What a run of replacements suggests about binding an alkyltransferase-like DNA binding domain

The target here is a methylated-DNA-[protein]-cysteine S-methyltransferase DNA binding domain-containing protein, and the binder is an antibody Fv, a heavy-chain and a light-chain variable domain. Everything below, structures and binding changes alike, is a computational model's prediction; none of it was observed at the bench. Residues are numbered straight along each chain as shown, not by an antibody scheme.

Target: MRADAAWLRRAVAAVVALVPPGRVVSYGDVAELLGVGPRQVGAIMAAGPEPGAAQLPWWRVTNAAGTLPVHLLDEAVAHWRAEGTTLRRDNRGVAIRTRRADLPALADAAEAMLGPLPGGTGLHRTDGSNT

Starting design: VH: EVQLVQSGPELKKPGASVKVSCKASGYTFTSGGINWVRQAPGQGLEWMGWIHTTFGQPTYADDFKGRFVFSLDTSVSTAYLQISSLKAEDTAVYYCERGMFFGNWGQGTLVTVSS VL: DIQVTQSPSSLSASVGDRVTITCITSTDVESYLNWYQQKPGKVPKLLISGASTLQPGVPSRFSGSGSGTDFTLTISSLQPEDVATYYCLQYIDLPFTFGQGTKVEIK

Co-folded model of the target and the binder:
């Protein structure tokens, strides 16, 4: 990735902030959207917001099974319930297959907020328009 | 049904350029990435890199930085691979593939570079 | 770059045999590993995603296991149509990397 590390941290934060209440994405979904690996997304999420920045809705980003590490689950379940997110039957994760955010809509919102990535030249938005 | 349809085979001389197309249908093109994978004759698969279709930002494996350029035209839901200054060792089948989890592959495009 | 080593490079087995193919990664890739099948003259096909998730339409004789650095693809009862080259791919970190492939043949 040619975008600098600060840009990528802001990009991850922006995408995560755009996930609506009651919806979730996986680390892999964010990684694919931003052109990075899932480990890199996980590391950015684990580092947390920069000092002084608003907390991210970290409970809306889960693994592929719709869950989180055990030590986070009690707090995450409280958030999921407050947002009306359908839980798995075991109450230890979200029903991610049905609660996944609309990825195309998330991508459009992220692009609108972030603008083109530094150094990117291949994107053309053309559904009745051009680049 | 999801389909990735690639342009036809190419026969080129060393030093020329080629542009391979990969047209997607049956899903929302801007929701994920397009991988490019190379397979030289009788060889294994090589991940060349990918382009995420939301931001249009390509990522290349080290061996493919330089002469290989990924691009998009979202008006026709198409990804492109351009190879400049073709060399004989670029002779291979080039595949496009949808995202990490979806498993939809184009049919491959044979590029043959011979003097 | 994460190195991905498959073993064996090739094997020959009888119809009905249990076949095991392994991938070893140079660093922990958690479960971010896919298995692909490429039959002669065909495009690659995703068999297993996320180390163990069997893709729709893939016969149940195929299974994947492992996490971290050691991964296994198993064919419980080899069939003639399973003649192919099998590849694993790690996708936890860029650049993503394929194993070198395992060619499976019938004796």
């Amino acid at each position: 990735m040619r975008a600098d590390a600060a840009w990528l941290r802001r990009a991850v934060a922006a995408v995560v902030a755009l996930v609506p209440p009651g919806r979730v994405v996986s680390y892999g979904d964010v990684a694919e959207l931003l052109g990075v690996g899932p480990r890199q997304v996980g590391a950015i999420m684990a580092a947390g917001p920069e000092p002084g920045a608003a907390q991210l809705p970290w409970w809306r980003v889960t693994n592929a099974a719709g869950t989180l590490p055990v030590h986070l689950l009690d707090e995450a379940v409280a958030h999921w319930r407050a947002e009306g997110t359908t839980l798995r039957r075991d109450n230890r994760g979200v029903a991610i297959r049905t609660r996944r955010a609309d990825l195309p809509a998330l991508a459009d919102a992220a692009e609108a907020m972030l603008g083109p990535l530094p150094g990117g030249t291949g994107l053309h938005r053309t559904d009745g328009s051009n680049t | 049904e999801v389909q990735l349809v690639q342009s036809g085979p190419e026969l080129k001389k060393p030093g020329a350029s080629v542009k391979v197309s990969c047209k997607a249908s049956g899903y929302t093109f801007t929701s994920g990435g397009i991988n490019w994978v190379r397979q030289a004759p009788g060889q294994g698969l090589e991940w060349m890199g990918w382009i995420h279709t939301t931001f249009g930002q390509p990522t290349y494996a080290d061996d493919f930085k330089g002469r290989f350029v990924f691009s998009l035209d979202t008006s026709v839901s198409t990804a492109y691979l351009q190879i400049s200054s073709l060399k004989a060792e670029d002779t291979a089948v080039y595949y496009c593939e949808r995202g990490m989890f979806f498993g939809n592959w184009g049919q491959g495009t044979l590029v043959t570079v011979s003097s | 770059d994460i190195q991905v080593t498959q073993s064996p490079s090739s094997l020959s087995a009888s119809v009905g045999d249990r076949v095991t193919i392994t991938c070893i990664t140079s660093t922990d890739v958690e479960s971010y590993l896919n298995w692909y099948q490429q039959k002669p003259g065909k495009v690659p096909k995703l068999l297993i995603s996320g180390a163990s998730t069997l893709q729709p339409g893939v016969p149940s004789r195929f299974s994947g296991s492992g996490s971290g650095t050691d991964f296994t693809l198993t064919i419980s009862s080899l069939q003639p149509e399973d003649v192919a080259t099998y590849y694993c791919l790690q996708y936890i970190d860029l650049p993503f990397t394929f194993g070198q492939g395992t060619k499976v043949e019938i004796k």

In the starting model, the heavy chain covers most of the site. Its first loop lies against target Pro104, and its second runs from target Glu32, Leu33 and Gly35 across to Ala107, Glu111 and Leu117. Heavy-chain Trp50, His52 and Phe55 make much of that contact. The light chain holds the other edge: Tyr32 rests on target Pro38, Ile92 and Asp93 meet target Arg39, and Leu94 covers target Val36. Each trial below was made on the current lead, which at first is this design.

Trial 1 was light-chain L94D. The affinity conferred by L94D was predicted to trail that of the current lead by a wide margin, so the lead stayed. Leu94, in the third light-chain loop, had been against target Val36; with Asp there, the model found no placement it trusted. Probably a charged side chain is a poor partner for greasy Val36.

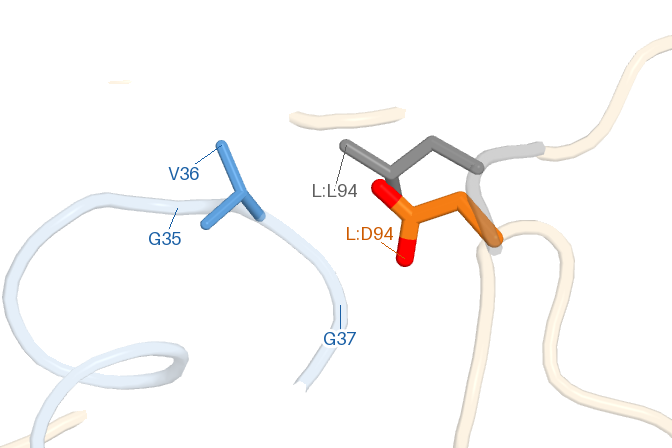
Close-up of light-chain L94D, old side chain gray and new one orange, with target Gly35, Val36 and Gly37 in blue. These views use one predicted model apiece and draw its polar contacts as dashes; the description keeps to bonds found in a majority of the models.

Trial 2 was heavy-chain W50Y. Flag on W50Y: a large affinity loss predicted, and the lead was kept. Trp50 sits in the second heavy-chain loop, broad against target Glu32 and Gly35. Tyr is also aromatic but smaller, and the complex no longer settled with confidence. Lost size is the likely reason.

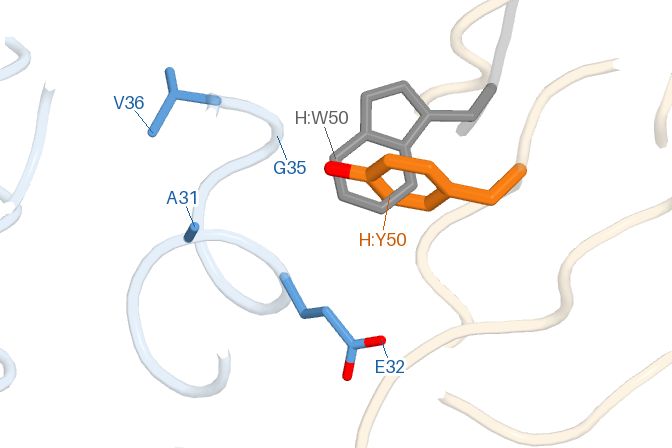
Close-up of heavy-chain W50Y with target Ala31, Glu32, Gly35 and Val36.

Trial 3 was light-chain Y32M. After Y32M, the binder was predicted to hold on to the target far more loosely than the current lead did, and the replacement was dropped. Tyr32, in the first light-chain loop, had its ring on target Pro38. Met is greasy but not aromatic, and no reliable pose came back, perhaps because proline pairs well with a flat ring.

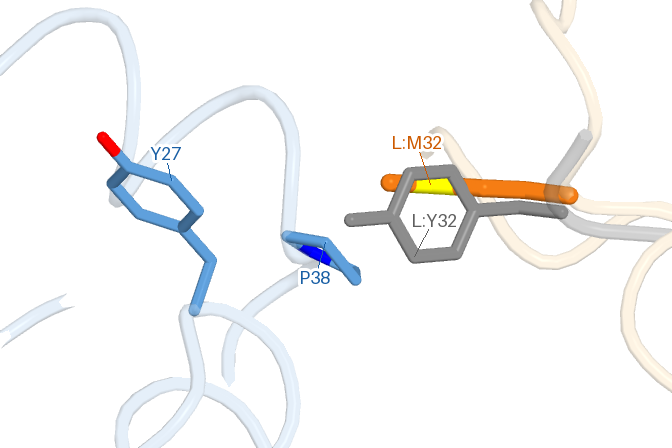
Close-up of light-chain Y32M, the variant laid onto the earlier design's pose, with target Tyr27 and Pro38.

Trial 4 was heavy-chain T30N. On the matter of T30N, binding was predicted to improve plainly, and this became the current lead. Thr30, in the first heavy-chain loop, had only grazed target Ala107, Asp108 and Arg125. Asn30 lay against target Pro104 and hydrogen-bonded to target Asp108, while neighboring Ser31 also reached target Leu103. A polar amide facing an acidic residue is a plausible source of the gain.

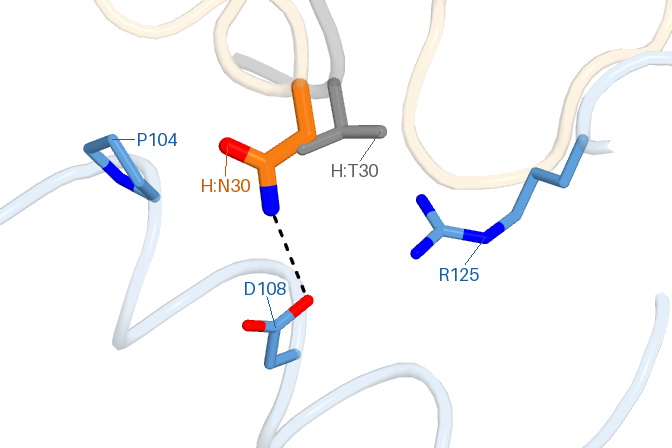
Close-up of heavy-chain T30N with target Pro104, Asp108 and Arg125.

Trial 5 was heavy-chain S31Q. Placed in the current lead, S31Q was predicted to shift binding strongly in the unfavorable direction, so the lead did not change. Ser31 had been tucked against target Leu103 and Pro104. With Gln, the modelled complex lost its dependable arrangement; the longer side chain may simply be too big there.

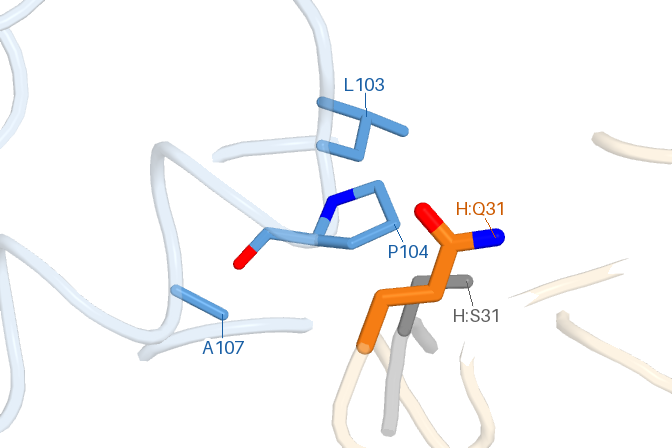
Close-up of heavy-chain S31Q with target Leu103, Pro104 and Ala107.

Trial 6 was light-chain I92D. The affinity conferred by I92D was predicted to fall far short of the current lead's, and Ile stayed. Ile92, in the third light-chain loop, lay against target Arg39 and shared a backbone-to-backbone hydrogen bond with it. The Asp version gave no trustworthy pose. An acid beside an arginine might have been expected to help, so the contacts leave this loss unexplained.

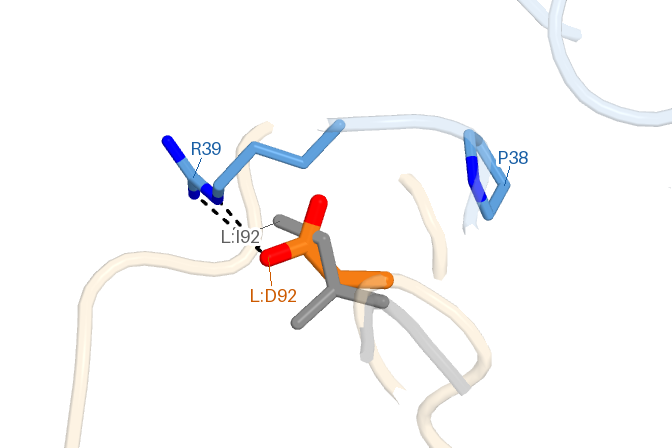
Close-up of light-chain I92D with target Pro38 and Arg39.

Trial 7 paired heavy-chain N30T with light-chain I92L. Flag on N30T + I92L: a large affinity loss predicted, with the lead retained. The first replacement gave up Asn30's contacts with target Pro104 and Asp108; the second swapped one greasy side chain for another at target Arg39. The pose was not reliable. N30T alone would merely restore the starting design, which did hold a pose, so the size of this loss points toward I92L. Why Leu should fail is not clear from the contacts.

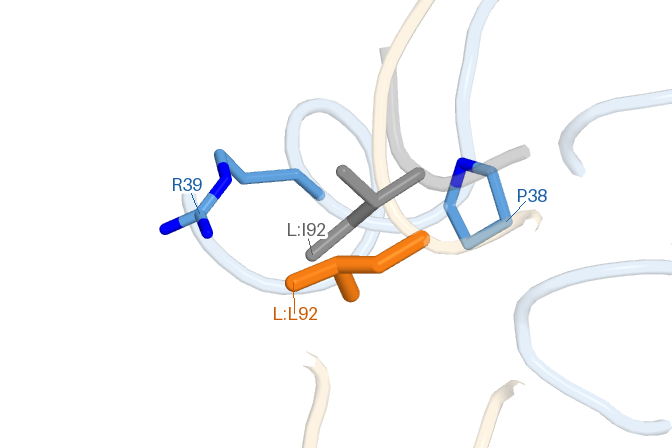
Close-up of light-chain I92L with target Pro38 and Arg39.

Trial 8 was heavy-chain G32E. After G32E, the binder was predicted to grip the target much more loosely than the current lead, which remained in place. Gly32, in the first heavy-chain loop, just brushed target Glu32. A Glu there puts two negative charges near each other, and their repulsion may be why no confident complex formed.

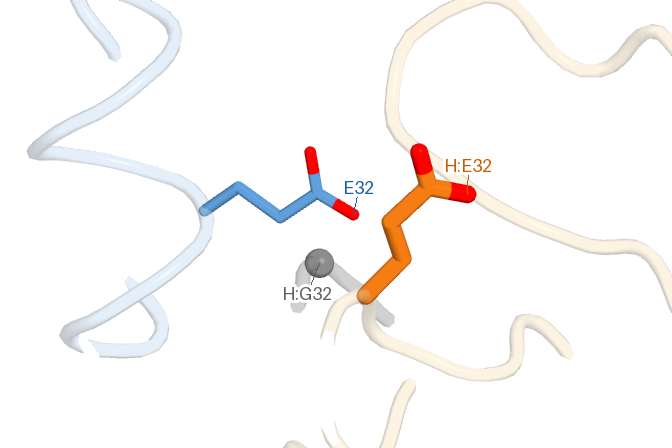
Close-up of heavy-chain G32E with target Glu32.

Trial 9 joined heavy-chain W50F and light-chain D28G. On the matter of W50F + D28G, binding was predicted to suffer badly, and neither was carried forward. Trp50 had covered target Glu32 and Gly35, while the backbone of light-chain Asp28 hydrogen-bonded to target Arg39. With both changed, the model could not place the binder confidently. Phe is smaller than Trp, as Tyr was, but the pair cannot be split to assign blame.

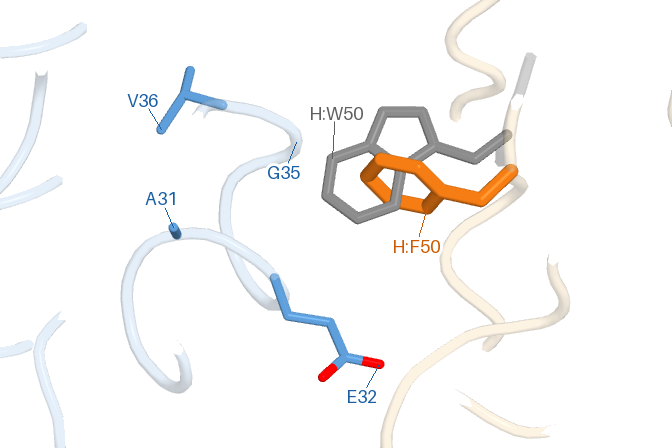
Close-up of heavy-chain W50F with target Ala31, Glu32, Gly35 and Val36.

Trial 10 was heavy-chain G32N. G32N, placed in the current lead, was predicted to shift binding strongly in its favor, and it became the new lead. Yet Asn32 made only the same glancing contact with target Glu32 as Gly had. Elsewhere, heavy-chain Gln57 gained a hydrogen bond to the backbone of target Gly120 and Ser71 met target His124, while Ser31 let go of target Leu103 and Thr54 of target Leu33. These modest exchanges don't account for so large a gain.

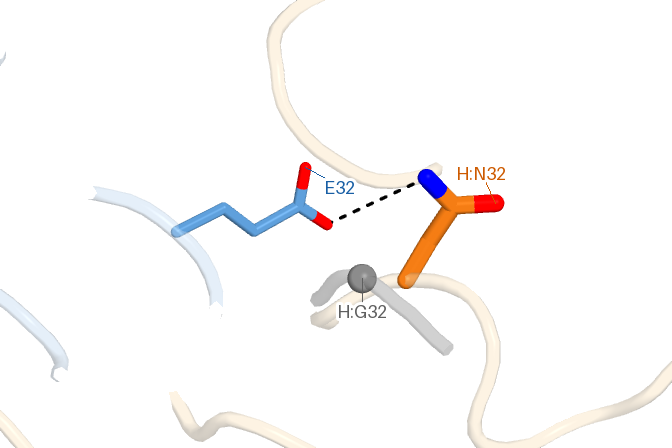
Close-up of heavy-chain G32N with target Glu32.

Trial 11 combined heavy-chain G33A and G56N. The affinity conferred by G33A + G56N was predicted to exceed that of the current lead, a plain gain, and both were kept. Ala33 preserved the backbone hydrogen bond to target Glu32 and added side-chain contact with it. Asn56, in the second loop, lost Gly56's slight touch on target His124 and Arg125. Heavy-chain Met100 now reached target Pro38, though Thr54, Gln57 and Pro58 each gave up a contact. Ala33's extra contact may have helped, but the two were never tested apart.

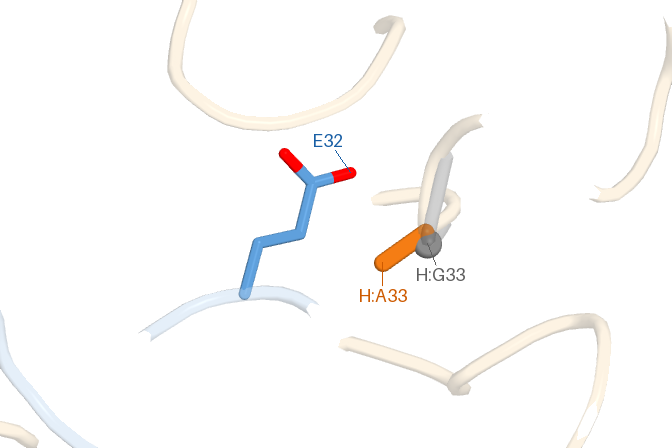
Close-up of heavy-chain G33A with target Glu32.

Trial 12 was heavy-chain F55Y. Flag on F55Y: a plain affinity loss predicted, so Phe stayed. Phe55, in the second loop, lay against target Leu33, Glu111 and Leu117. Tyr55 gained a hydrogen bond to the backbone of Glu111 but lost its contact with Leu33, and Asn30 came off target Pro104. The added polar group seemingly did not repay the greasy contact lost.

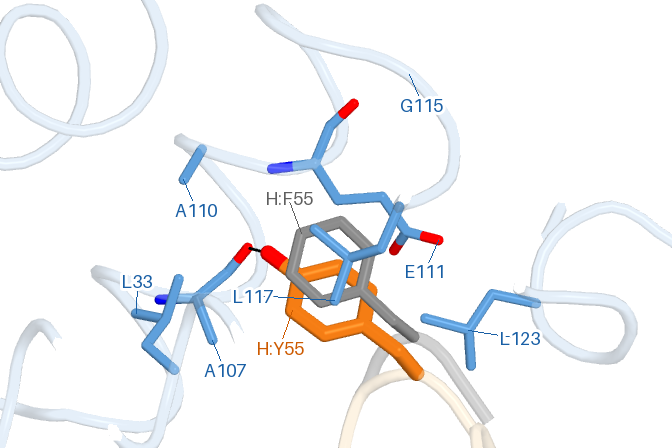
Close-up of heavy-chain F55Y with target Leu33, Ala107, Ala110, Glu111, Gly115, Leu117 and Leu123.

Trial 13 joined heavy-chain N30G and F102W. After N30G + F102W, the binder was predicted to hold on about as tightly as the current lead, which was left unchanged. Gly30 lost the contacts with target Pro104 and Asp108, keeping only a light touch on Ala107. In the third heavy-chain loop, Phe102 had just grazed target Glu32, whereas Trp102 lay against target Arg100. The pose moved, and Ser31 regained target Leu103. New contacts may have offset lost ones, but the separate effects are unknown.

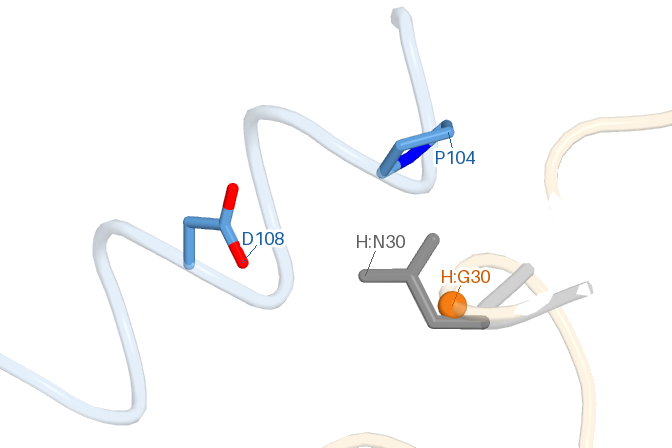
Close-up of heavy-chain N30G with target Pro104 and Asp108.

Trial 14 was light-chain I92D again, now on the improved lead. On the matter of I92D, binding was once more predicted to suffer severely, and Ile was kept. This time a pose did emerge, with Asp92 forming a salt bridge to target Arg39. But the backbone hydrogen bond there was gone, the binder had shifted, and heavy-chain Met100 had lost its contacts with target Gly28 and Glu32. The new salt bridge evidently did not make up for those losses in the model.

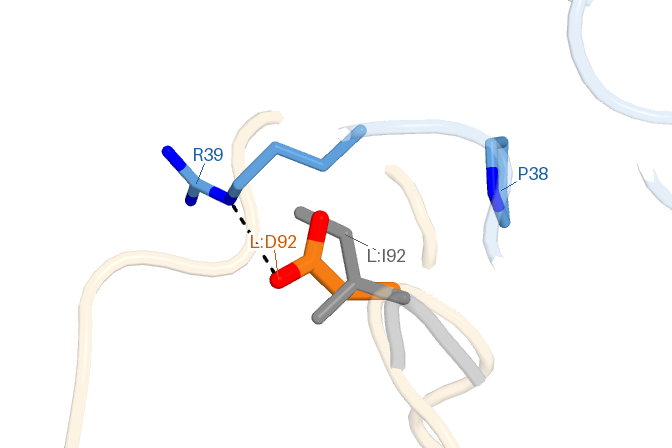
Close-up of light-chain I92D in the later lead, with target Pro38 and Arg39.

Trial 15 was heavy-chain F55H. Placed in the current lead, F55H was predicted to shift binding unfavorably, a plain loss, and it was not adopted. His55 hydrogen-bonded to the backbone of target Leu33 and stayed on Leu117, but it no longer lay against Leu33 or Glu111, and Gln57 left Leu117. As with Tyr, a more polar ring seems to suit this greasy spot less well.

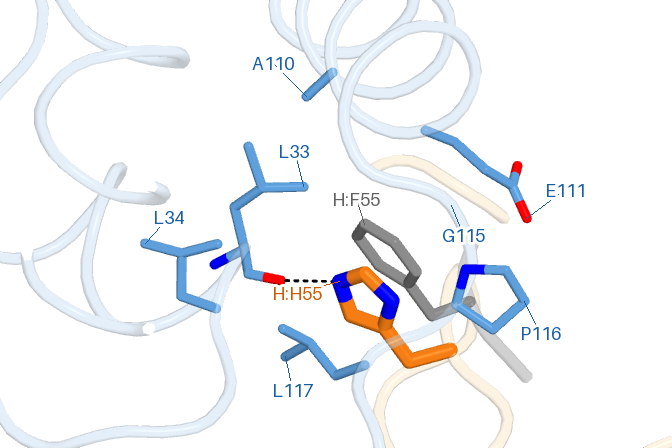
Close-up of heavy-chain F55H with target Leu33, Leu34, Ala110, Glu111, Gly115, Pro116 and Leu117.

Trial 16 paired heavy-chain T54Y with light-chain Y32I. The affinity conferred by T54Y + Y32I was predicted to trail the current lead's by far, and both were discarded. Thr54 had sat on target Ala107 and Glu111, and light-chain Tyr32 on target Pro38. The model lost confidence in the pose. Y32I removes the aromatic ring, as Y32M did, but T54Y's bulk could also have contributed.

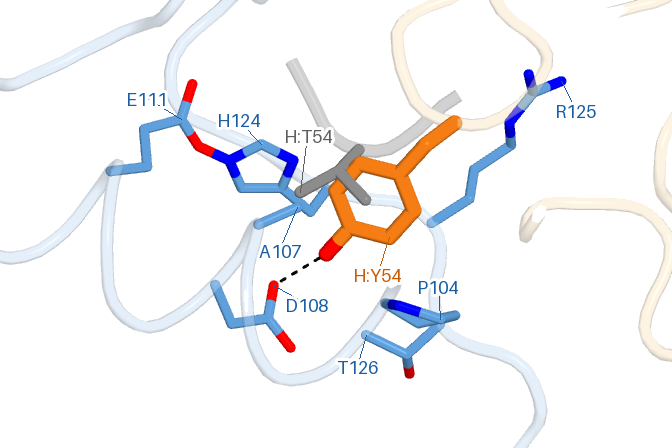
Close-up of heavy-chain T54Y with target Pro104, Ala107, Asp108, Glu111, His124, Arg125 and Thr126.

Trial 17 was heavy-chain F102G. Flag on F102G: a probable no-op for affinity, by prediction, and the lead stood. Phe102 had only skimmed target Glu32, and Gly102 made no lasting contact. Met100 lost its backbone hydrogen bond to Glu32, while Ser31 picked up target Leu103. A side chain that does so little at the interface is probably easy to spare.

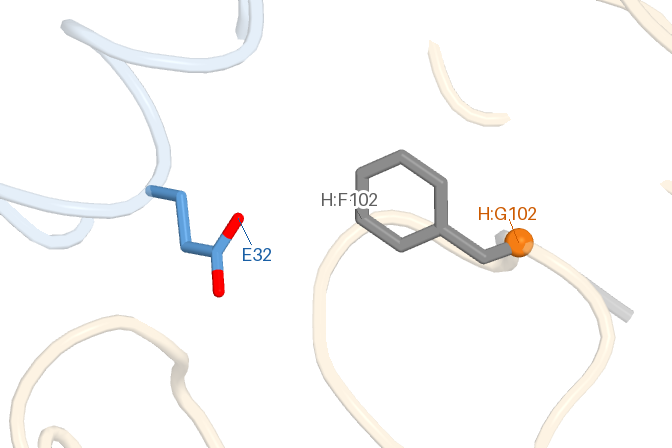
Close-up of heavy-chain F102G with target Glu32.

The best design overall was therefore the one from trial 11, carrying heavy-chain T30N, G32N, G33A and G56N with the light chain untouched. Its predicted gain over the start is large, and its modelled interface is confident. In that model, Asn32 does hydrogen-bond to target Glu32.

Final design: VH: EVQLVQSGPELKKPGASVKVSCKASGYTFNSNAINWVRQAPGQGLEWMGWIHTTFNQPTYADDFKGRFVFSLDTSVSTAYLQISSLKAEDTAVYYCERGMFFGNWGQGTLVTVSS VL: DIQVTQSPSSLSASVGDRVTITCITSTDVESYLNWYQQKPGKVPKLLISGASTLQPGVPSRFSGSGSGTDFTLTISSLQPEDVATYYCLQYIDLPFTFGQGTKVEIK

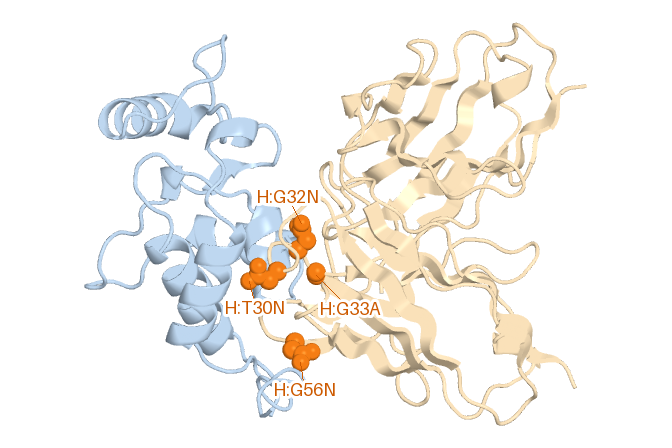
The whole final complex, target pale blue and binder pale orange, with the side chains that differ from the start as orange spheres.

What does this target want from a binder? The predictions favor a broad, greasy heavy-chain center: Trp at 50 against target Glu32 and Gly35, where Tyr failed and Phe failed alongside another change, and Phe at 55 against target Leu33 and Leu117, where Tyr and His both cost affinity. Around target Glu32 they favor a small neutral residue, with Asn at heavy-chain 32 far better than Gly and Glu far worse; Ala at 33 looks helpful, though it came with G56N. Near target Pro104 and Asp108, Ser suits position 31 better than Gln, and Asn at 30 beat Thr, though Gly at 30 was tolerated together with F102W. Position 102 appears forgiving. On the light chain, the predictions favor an aromatic Tyr at 32 for target Pro38, Leu rather than Asp at 94 for target Val36, and Ile at 92 by target Arg39, where even a salt-bridging Asp did poorly. What to avoid, then, is negative charge at heavy-chain 32 or light-chain 92 and 94, shrinking Trp50, and adding polarity at Phe55.